The target is a SnoaL-like domain-containing protein from Lactobacillus: MKKEIISEYFQSWLDKNSKVIKDNFDDKAVYSECYGPIYRNKKEILAWFSDWNEKGTVLVWTIKRIIIIHQTGIVEWHFKCDYLNKISEFDGVSLIDFNLEDKIICIKEFESKSDHYYPYSQN

The starting design is an 88-residue minibinder: FYLEEELSVEASDEPDPYVYDLKVRDDDGDRFEALIILDEDGRVTPFVNSPAGDDFADRLEDAARARAPDGPITPEDIRRLLDRIFRR

Structure prediction before any mutation:
């Protein structure tokens, strides 16, 4: 149940379809993006979904692992997008809290530092 | 770095925590949250919610990389790494 809601939410960004948010987020859900914006309720989350998708396209949002602990989902993922003609690609994690009706009430996003490099040259 | 809060996942019905949720303050007073995942292969991956956490993530990754040749990283190793990174 929770894993299905999570998977459908991720897919909704690829489909550019807000139905999953409308149906599965609590009206007062809080969403914290990596490195900045916080959306304080479902109406703000829906506005963000629309506004973001006018400026960009999610190319990849692949779930690597879902761990469910009580009413919390911990989701490891890989993300790639084109936003304002700039490609960004990175790994991240979401902490997703559910209420007792399995509505999403909070999402916090974390990002790994994705720029790995080889410190030794091969000549 | 100063640890302000740890929300480690050590629930009675779960294995030892392989997810560490840390609220951290750096020496400049900037705050961030870090999520550290230790996977089944003993690999350590830090995630942060602020650029202020980038140096913390780098230090943890470097320490984990230095430890990795001695075998898979364990939860006890994570505790040792964190103890060296955080001030009292």
């Amino acid at each position: 149940m929770k894993k299905e809601i999570i998977s459908e939410y991720f897919q909704s960004w690829l489909d550019k379809n807000s139905k999953v948010i409308k149906d599965n987020f609590d009206d007062k859900a809080v969403y914290s993006e990596c490195y900045g914006p916080i959306y304080r309720n479902k109406k703000e989350i829906l506005a963000w979904f629309s506004d973001w998708n006018e400026k960009g396209t999610v190319l990849v949002w692949t779930i690597k692992r879902i761990i469910i602990i009580h009413q919390t989902g911990i989701v490891e993922w890989h993300f790639k997008c084109d936003y304002l003609n700039k490609i960004s690609e990175f790994d991240g994690v979401s902490l997703i809290d559910f209420n007792l009706e399995d509505k999403i009430i909070c999402i916090k996003e974390f990002e790994s530092k994705s720029d790995h490099y080889y410190p030794y040259s091969q000549n | 770095f100063y640890l302000e809060e740890e929300l480690s996942v050590e629930a009675s019905d779960e294995p030892d925590p392989y997810v560490y949720d840390l609220k951290v303050r750096d020496d400049d007073g900037d705050r961030f949250e870090a999520l550290i995942i230790l996977d089944e292969d003993g690999r350590v991956t830090p995630f942060v919610n602020s650029p202020a956490g980038d140096d913390f993530a780098d230090r943890l990754e470097d320490a984990a990389r230095a430890r990795a040749p001695d075998g898979p990283i364990t939860p006890e190793d994570i505790r040792r790494l964190l103890d060296r990174i955080f001030r009292r």

The site lies on the target's strands and nearby loops. Binder Leu35 and Phe47 cover a hydrophobic patch that includes target Val93, Leu95 and Phe110, while binder Val48 and Asn49 form backbone hydrogen bonds with target Glu111 and Tyr35. Target Lys108 and Lys113 pair with acidic binder side chains. All structures and binding effects described here are computed, not measured.

What does F47E+P51Y, in the binder's fourth strand and first helix, do to the starting design? Predicted affinity falls sharply. Binder Phe47 lies against target Gly92, Val93 and Phe110 through Ser112, and binder Pro51 against target Tyr35, but the variant cannot be placed reliably. Burying a charge where an aromatic ring sat is the likeliest cause, though the trial does not separate the replacements. The starting design remains the template, the best design so far.

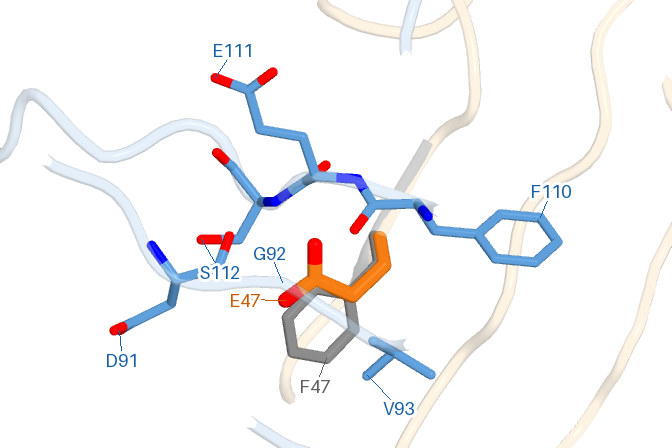
F47E laid onto the earlier pose, with the old side chain gray, the new one orange and target residues, including Val93 and Phe110, blue. These views use one predicted model apiece and draw its polar contacts as dashes; only those that persist from model to model count as bonds in the text.

How does S12D+A57H, in a loop and the first helix, fare? Predicted affinity rises, and this becomes the template. Binder Ala57 has no steady partner, whereas His57 rests against target Lys113 and hydrogen-bonds to its backbone. Binder Pro46 also gains a backbone hydrogen bond to target Ser112. Since binder position 12 makes no lasting contact either way, the longer, polar histidine is the more plausible contributor.

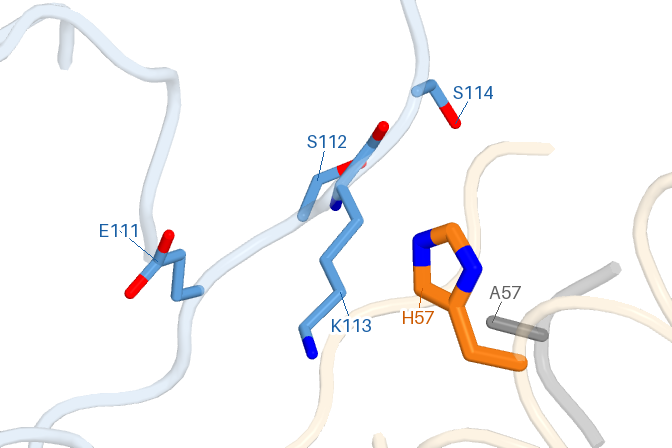
A57H beside target Glu111, Ser112, Lys113 and Ser114.

What if A11D+P51E adds acids to that loop and that helix? Predicted affinity holds about level, so the template stays. Binder Asp11 only grazes target Ile67, where alanine had no steady contact, and binder Glu51 leans on target Tyr35 as proline did. That contact apparently does not require a proline ring.

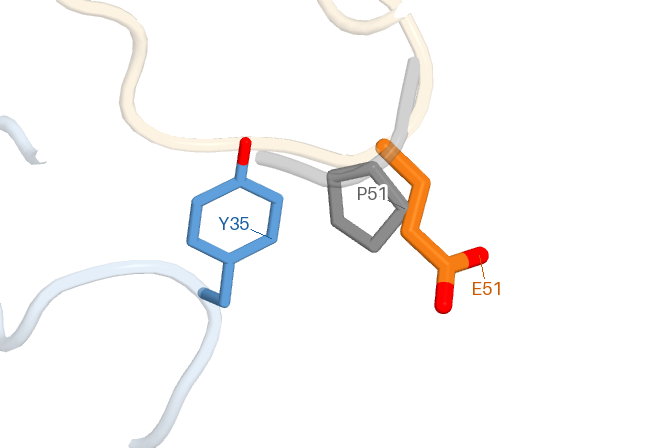
P51E next to target Tyr35.

Where does V9S+A11D+D13E, in the first strand and the following loop, take the design? Predicted affinity falls, and the variant is set aside. Binder Val9 touches target Ile69 and Ile74, contacts that the small, polar serine loses. Binder positions 11 and 13 engage nothing before or after. Lost hydrophobic packing may outweigh a new salt bridge between binder Asp39 and target Arg65.

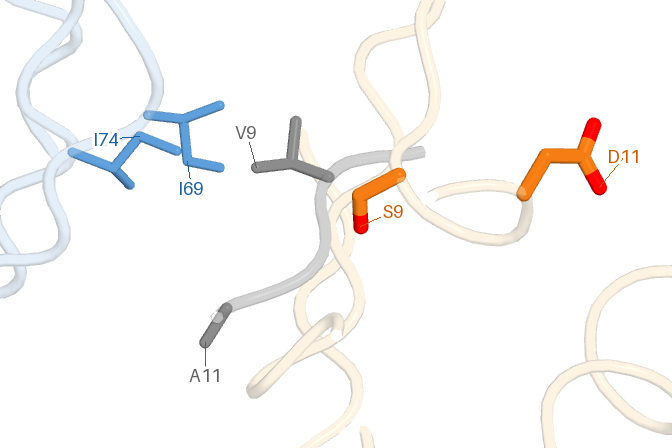
V9S and A11D with target Ile69 and Ile74.

What about D21L+P51E, in the second strand and first helix? The pair raises predicted affinity and is carried forward. Binder Asp21 hardly reaches target Leu95, but Leu21 settles against it, while binder Glu51 keeps the contact with target Tyr35. P51E was part of a neutral trial earlier, so the gain probably comes from giving a hydrophobic target residue a hydrophobic neighbour, although packing also shifts elsewhere.

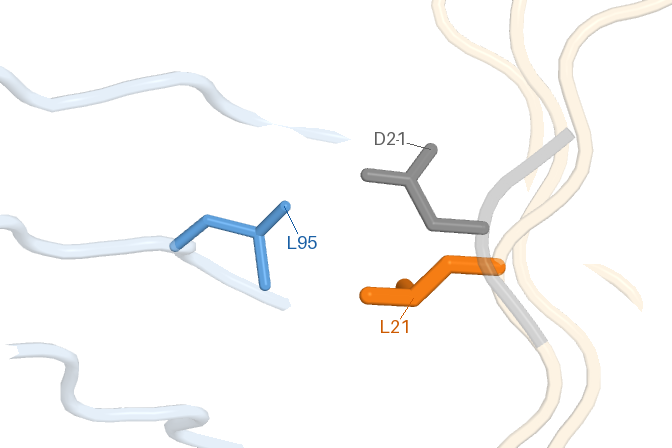
D21L beside target Leu95.

How does this template respond to A11D+D13E+I85L, two loop replacements and one in the second helix? Predicted affinity is essentially unchanged, and none is kept. These binder positions have no steady contact with the target in either design, which fits the lack of effect.

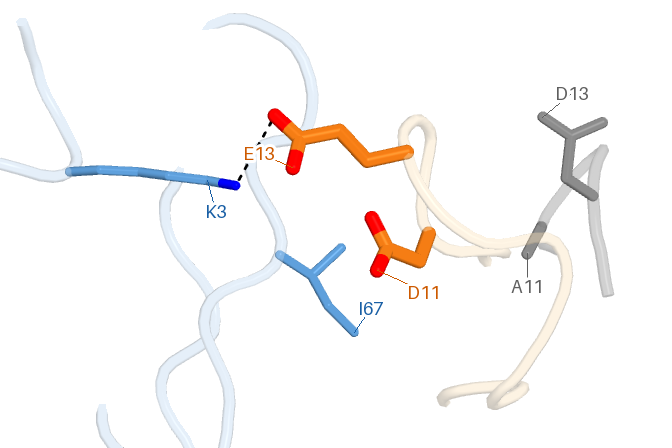
A11D and D13E with target Lys3 and Ile67, the old binder laid onto the new pose.

What follows from L35K+F47Y, in the third and fourth strands? Predicted affinity falls steeply. In the template, which is retained, binder Leu35 sits on target Val93, Leu95 and Phe110, with binder Phe47 alongside. The variant has no dependable bound arrangement. Lysine would be costly to bury on such a nonpolar surface, but the tyrosine may share the blame.

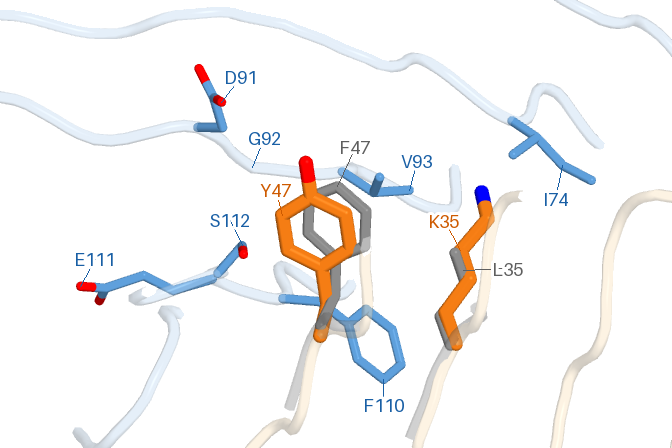
F47Y and L35K laid onto the earlier pose, near target Ile74, Val93 and Phe110.

And V19N+F47A+D54F, spread over two strands and the first helix? There is a large fall in predicted affinity, and the template stands. Binder Val19 normally touches target Ile74, binder Phe47 covers the central patch, and binder Asp54 forms a hydrogen bond with target Tyr35 and a salt bridge with target Lys113. Each replacement removes chemistry suited to those partners, but with no trustworthy model of the new complex, their shares are unknown.

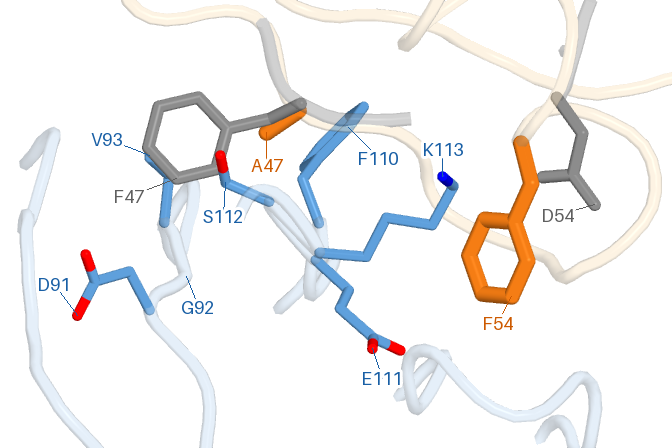
F47A and D54F with target residues including Val93, Phe110 and Lys113.

What happens with H57L+E61A+F86L, in the first helix and the binder's tail? Predicted affinity falls a long way, so these are dropped. Unlike histidine, binder Leu57 has no side-chain group to hydrogen-bond with the backbone of target Lys113, and it merely brushes that stretch. Binder Ala61 loses the glutamate's hydrogen bond to target Ser114. With binder position 86 out of contact throughout, the lost polar bonds are the likely explanation.

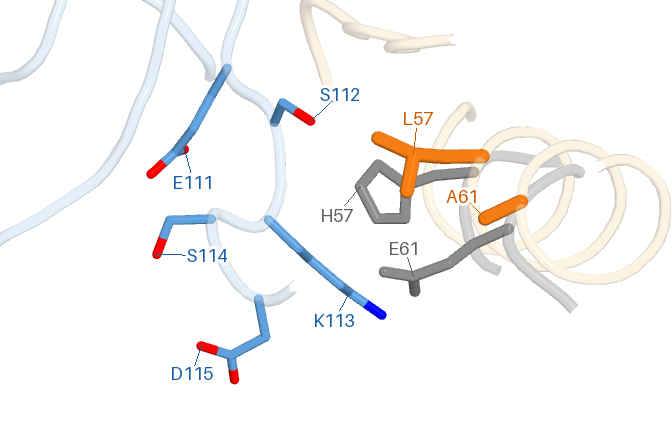
H57L and E61A along target Glu111 through Asp115.

Which way does P17Q+F47Y, in the second and fourth strands, move things? Predicted affinity falls, leaving the template in place. Binder Gln17 touches target Arg65 and Ile67 just as proline does. Binder Tyr47 keeps most of the ring's packing and adds a hydrogen bond to target Glu76, but binder Pro46 loses its backbone bond to target Ser112. Making room for the hydroxyl may nudge the strand out of position.

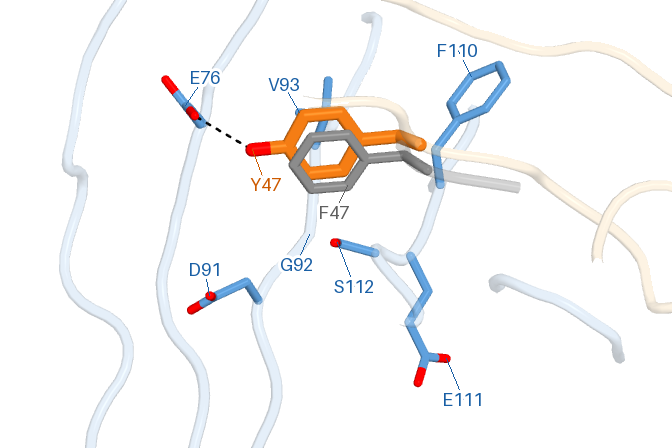
F47Y among target Glu76, Val93, Phe110 and Ser112.

What comes of enlarging two strand side chains with L21F+A34I? The result is a fall in predicted affinity, and neither is adopted. Binder Phe21 retains leucine's contact with target Leu95 and also reaches target Phe110, which binder position 34 only skims in both designs. The contacts do not explain the loss.

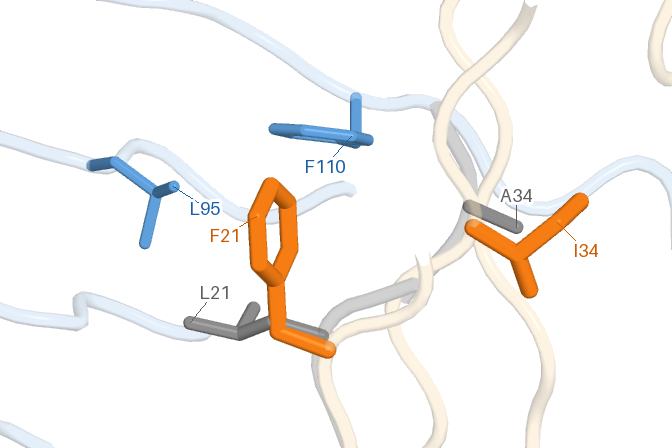
L21F and A34I near target Leu95 and Phe110.

How does E33Q+G71A, in the third strand and a loop, compare with the template? It falls in predicted affinity and is discarded. Binder Gln33 still lies against target Phe110, but the neutral amide cannot keep glutamate's salt bridge with target Lys108. Binder position 71 has no steady partner either way, so the lost charge pair is the likelier cause, though replacing a loop glycine could also strain the fold.

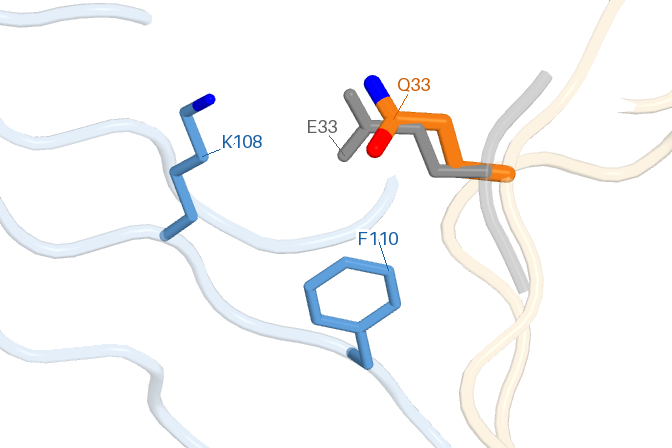
E33Q with target Lys108 and Phe110.

What is the effect of E10R+A11D+E14N, in the first strand and its loop? Predicted affinity rises, and all three enter the template. None of the old residues holds a contact. Now binder Asp11 forms a salt bridge with target Arg65 and touches target Ile67, binder Arg10 grazes that isoleucine, and binder Asn14 stays free. Binder Tyr18 also gains a hydrogen bond to target Glu76. Earlier trials containing A11D brought no gain, so its value may depend on removing the neighbouring acids.

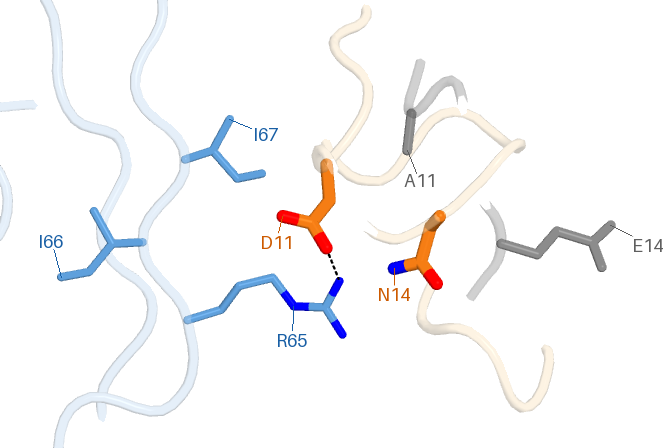
A11D and E14N with target Arg65 through Ile67, the old binder laid onto the new pose.

What does D13E+P17V do in that loop and the second strand? It raises predicted affinity, giving a new template. Binder Glu13 forms a salt bridge with target Lys3, and binder Val17 rests on target Arg65, where neither predecessor had a steady contact. Binder Asp11 meanwhile gives up its bridge to that arginine. Glutamate's reach and valine's preference for strands may both help, although Glu13 found no partner in earlier trials.

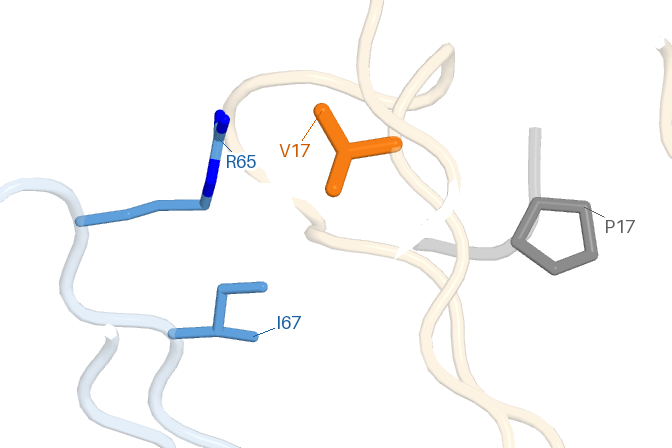
P17V with target Arg65 and Ile67, the old binder laid onto the new pose.

How does the binder's first helix take E51H+R65A? Predicted affinity scarcely moves, and the template is kept. Binder His51 contacts target Tyr35 as glutamate does, but binder Ala65 loses the arginine's contact with target Tyr117. Hydrogen bonds from binder Asn49 and Asp54 to target Tyr35 also disappear. Why these losses cost so little is unclear from the contacts.

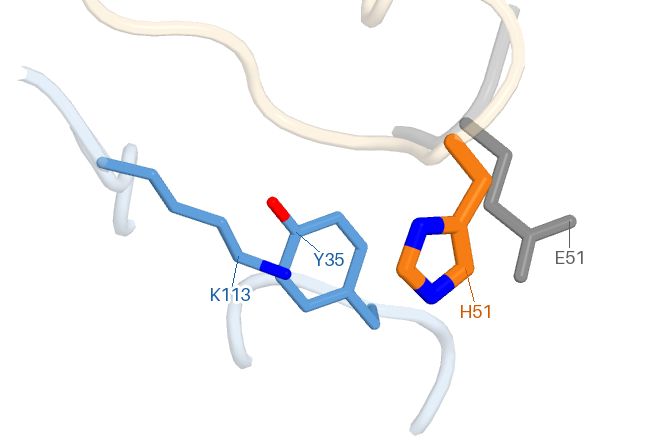
E51H near target Tyr35 and Lys113.

What results from A34E+F47Y, in the third and fourth strands? Predicted affinity falls, so the template is unchanged. Binder Glu34, like alanine, hardly meets target Phe110. Binder Tyr47 again hydrogen-bonds to target Glu76, and the backbone bond from binder Pro46 to target Ser112 is again lost, along with that from binder Asn49 to target Tyr35. The repetition points to the tyrosine, although it is never tried alone.

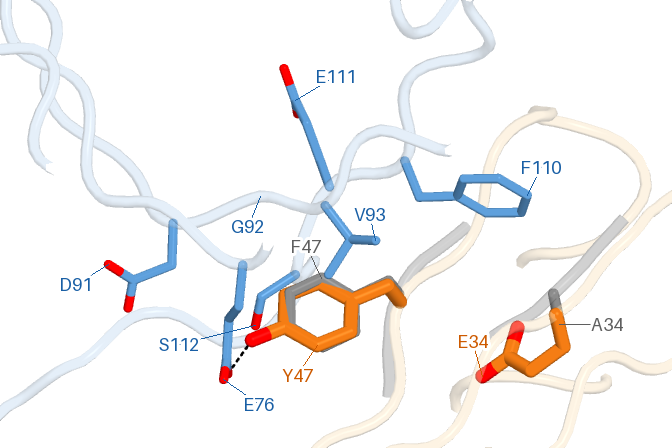
F47Y and A34E with target residues including Glu76, Phe110 and Ser112.

The best design overall carries E10R+A11D+S12D+D13E+E14N+P17V+D21L+P51E+A57H, and its predicted affinity is far above that of the start, with a confidently modelled interface. Its sequence is: FYLEEELSVRDDENPDVYVYLLKVRDDDGDRFEALIILDEDGRVTPFVNSEAGDDFHDRLEDAARARAPDGPITPEDIRRLLDRIFRR

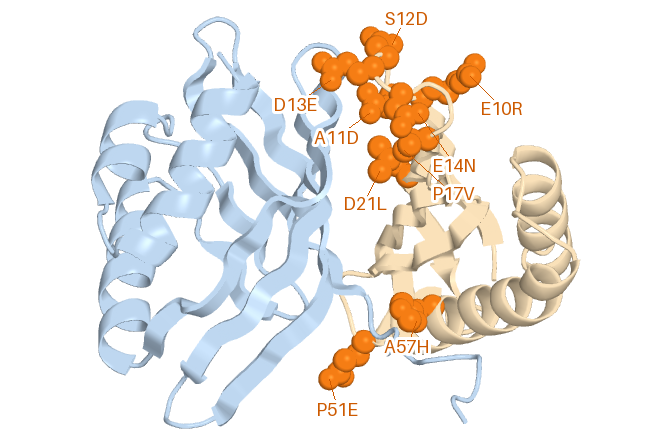
The final complex, with the target pale blue, the binder pale orange and side chains that differ from the start as orange spheres.

What, then, does this target want from a binder? The predictions favor a nonpolar centre, with binder Phe47, Leu35 and Leu21 over target Val93, Leu95 and Phe110, and binder Val19 on target Ile74. Beside it, they favor a fourth strand positioned to make backbone hydrogen bonds with target Glu111 and Ser112.

Around that centre, they favor matched polar groups: an acid at binder position 33 for target Lys108, histidine at binder 57 for the backbone of target Lys113, and glutamate at binder 61 for target Ser114. Binder Asp54 suits target Tyr35 and Lys113, while binder Asp11, Glu13 and Val17 extend the interface toward target Ile67, Lys3 and Arg65 in a way that seems to depend on their neighbours. Binder position 51 accepts proline, glutamate or histidine.

The predictions disfavor designs that put charge into the central patch, shrink binder Phe47 or add a hydroxyl to it, enlarge binder positions 21 and 34 together, or strip the polar groups from binder 57 and 61. These lessons come from combined replacements, so the role of each single position remains an inference.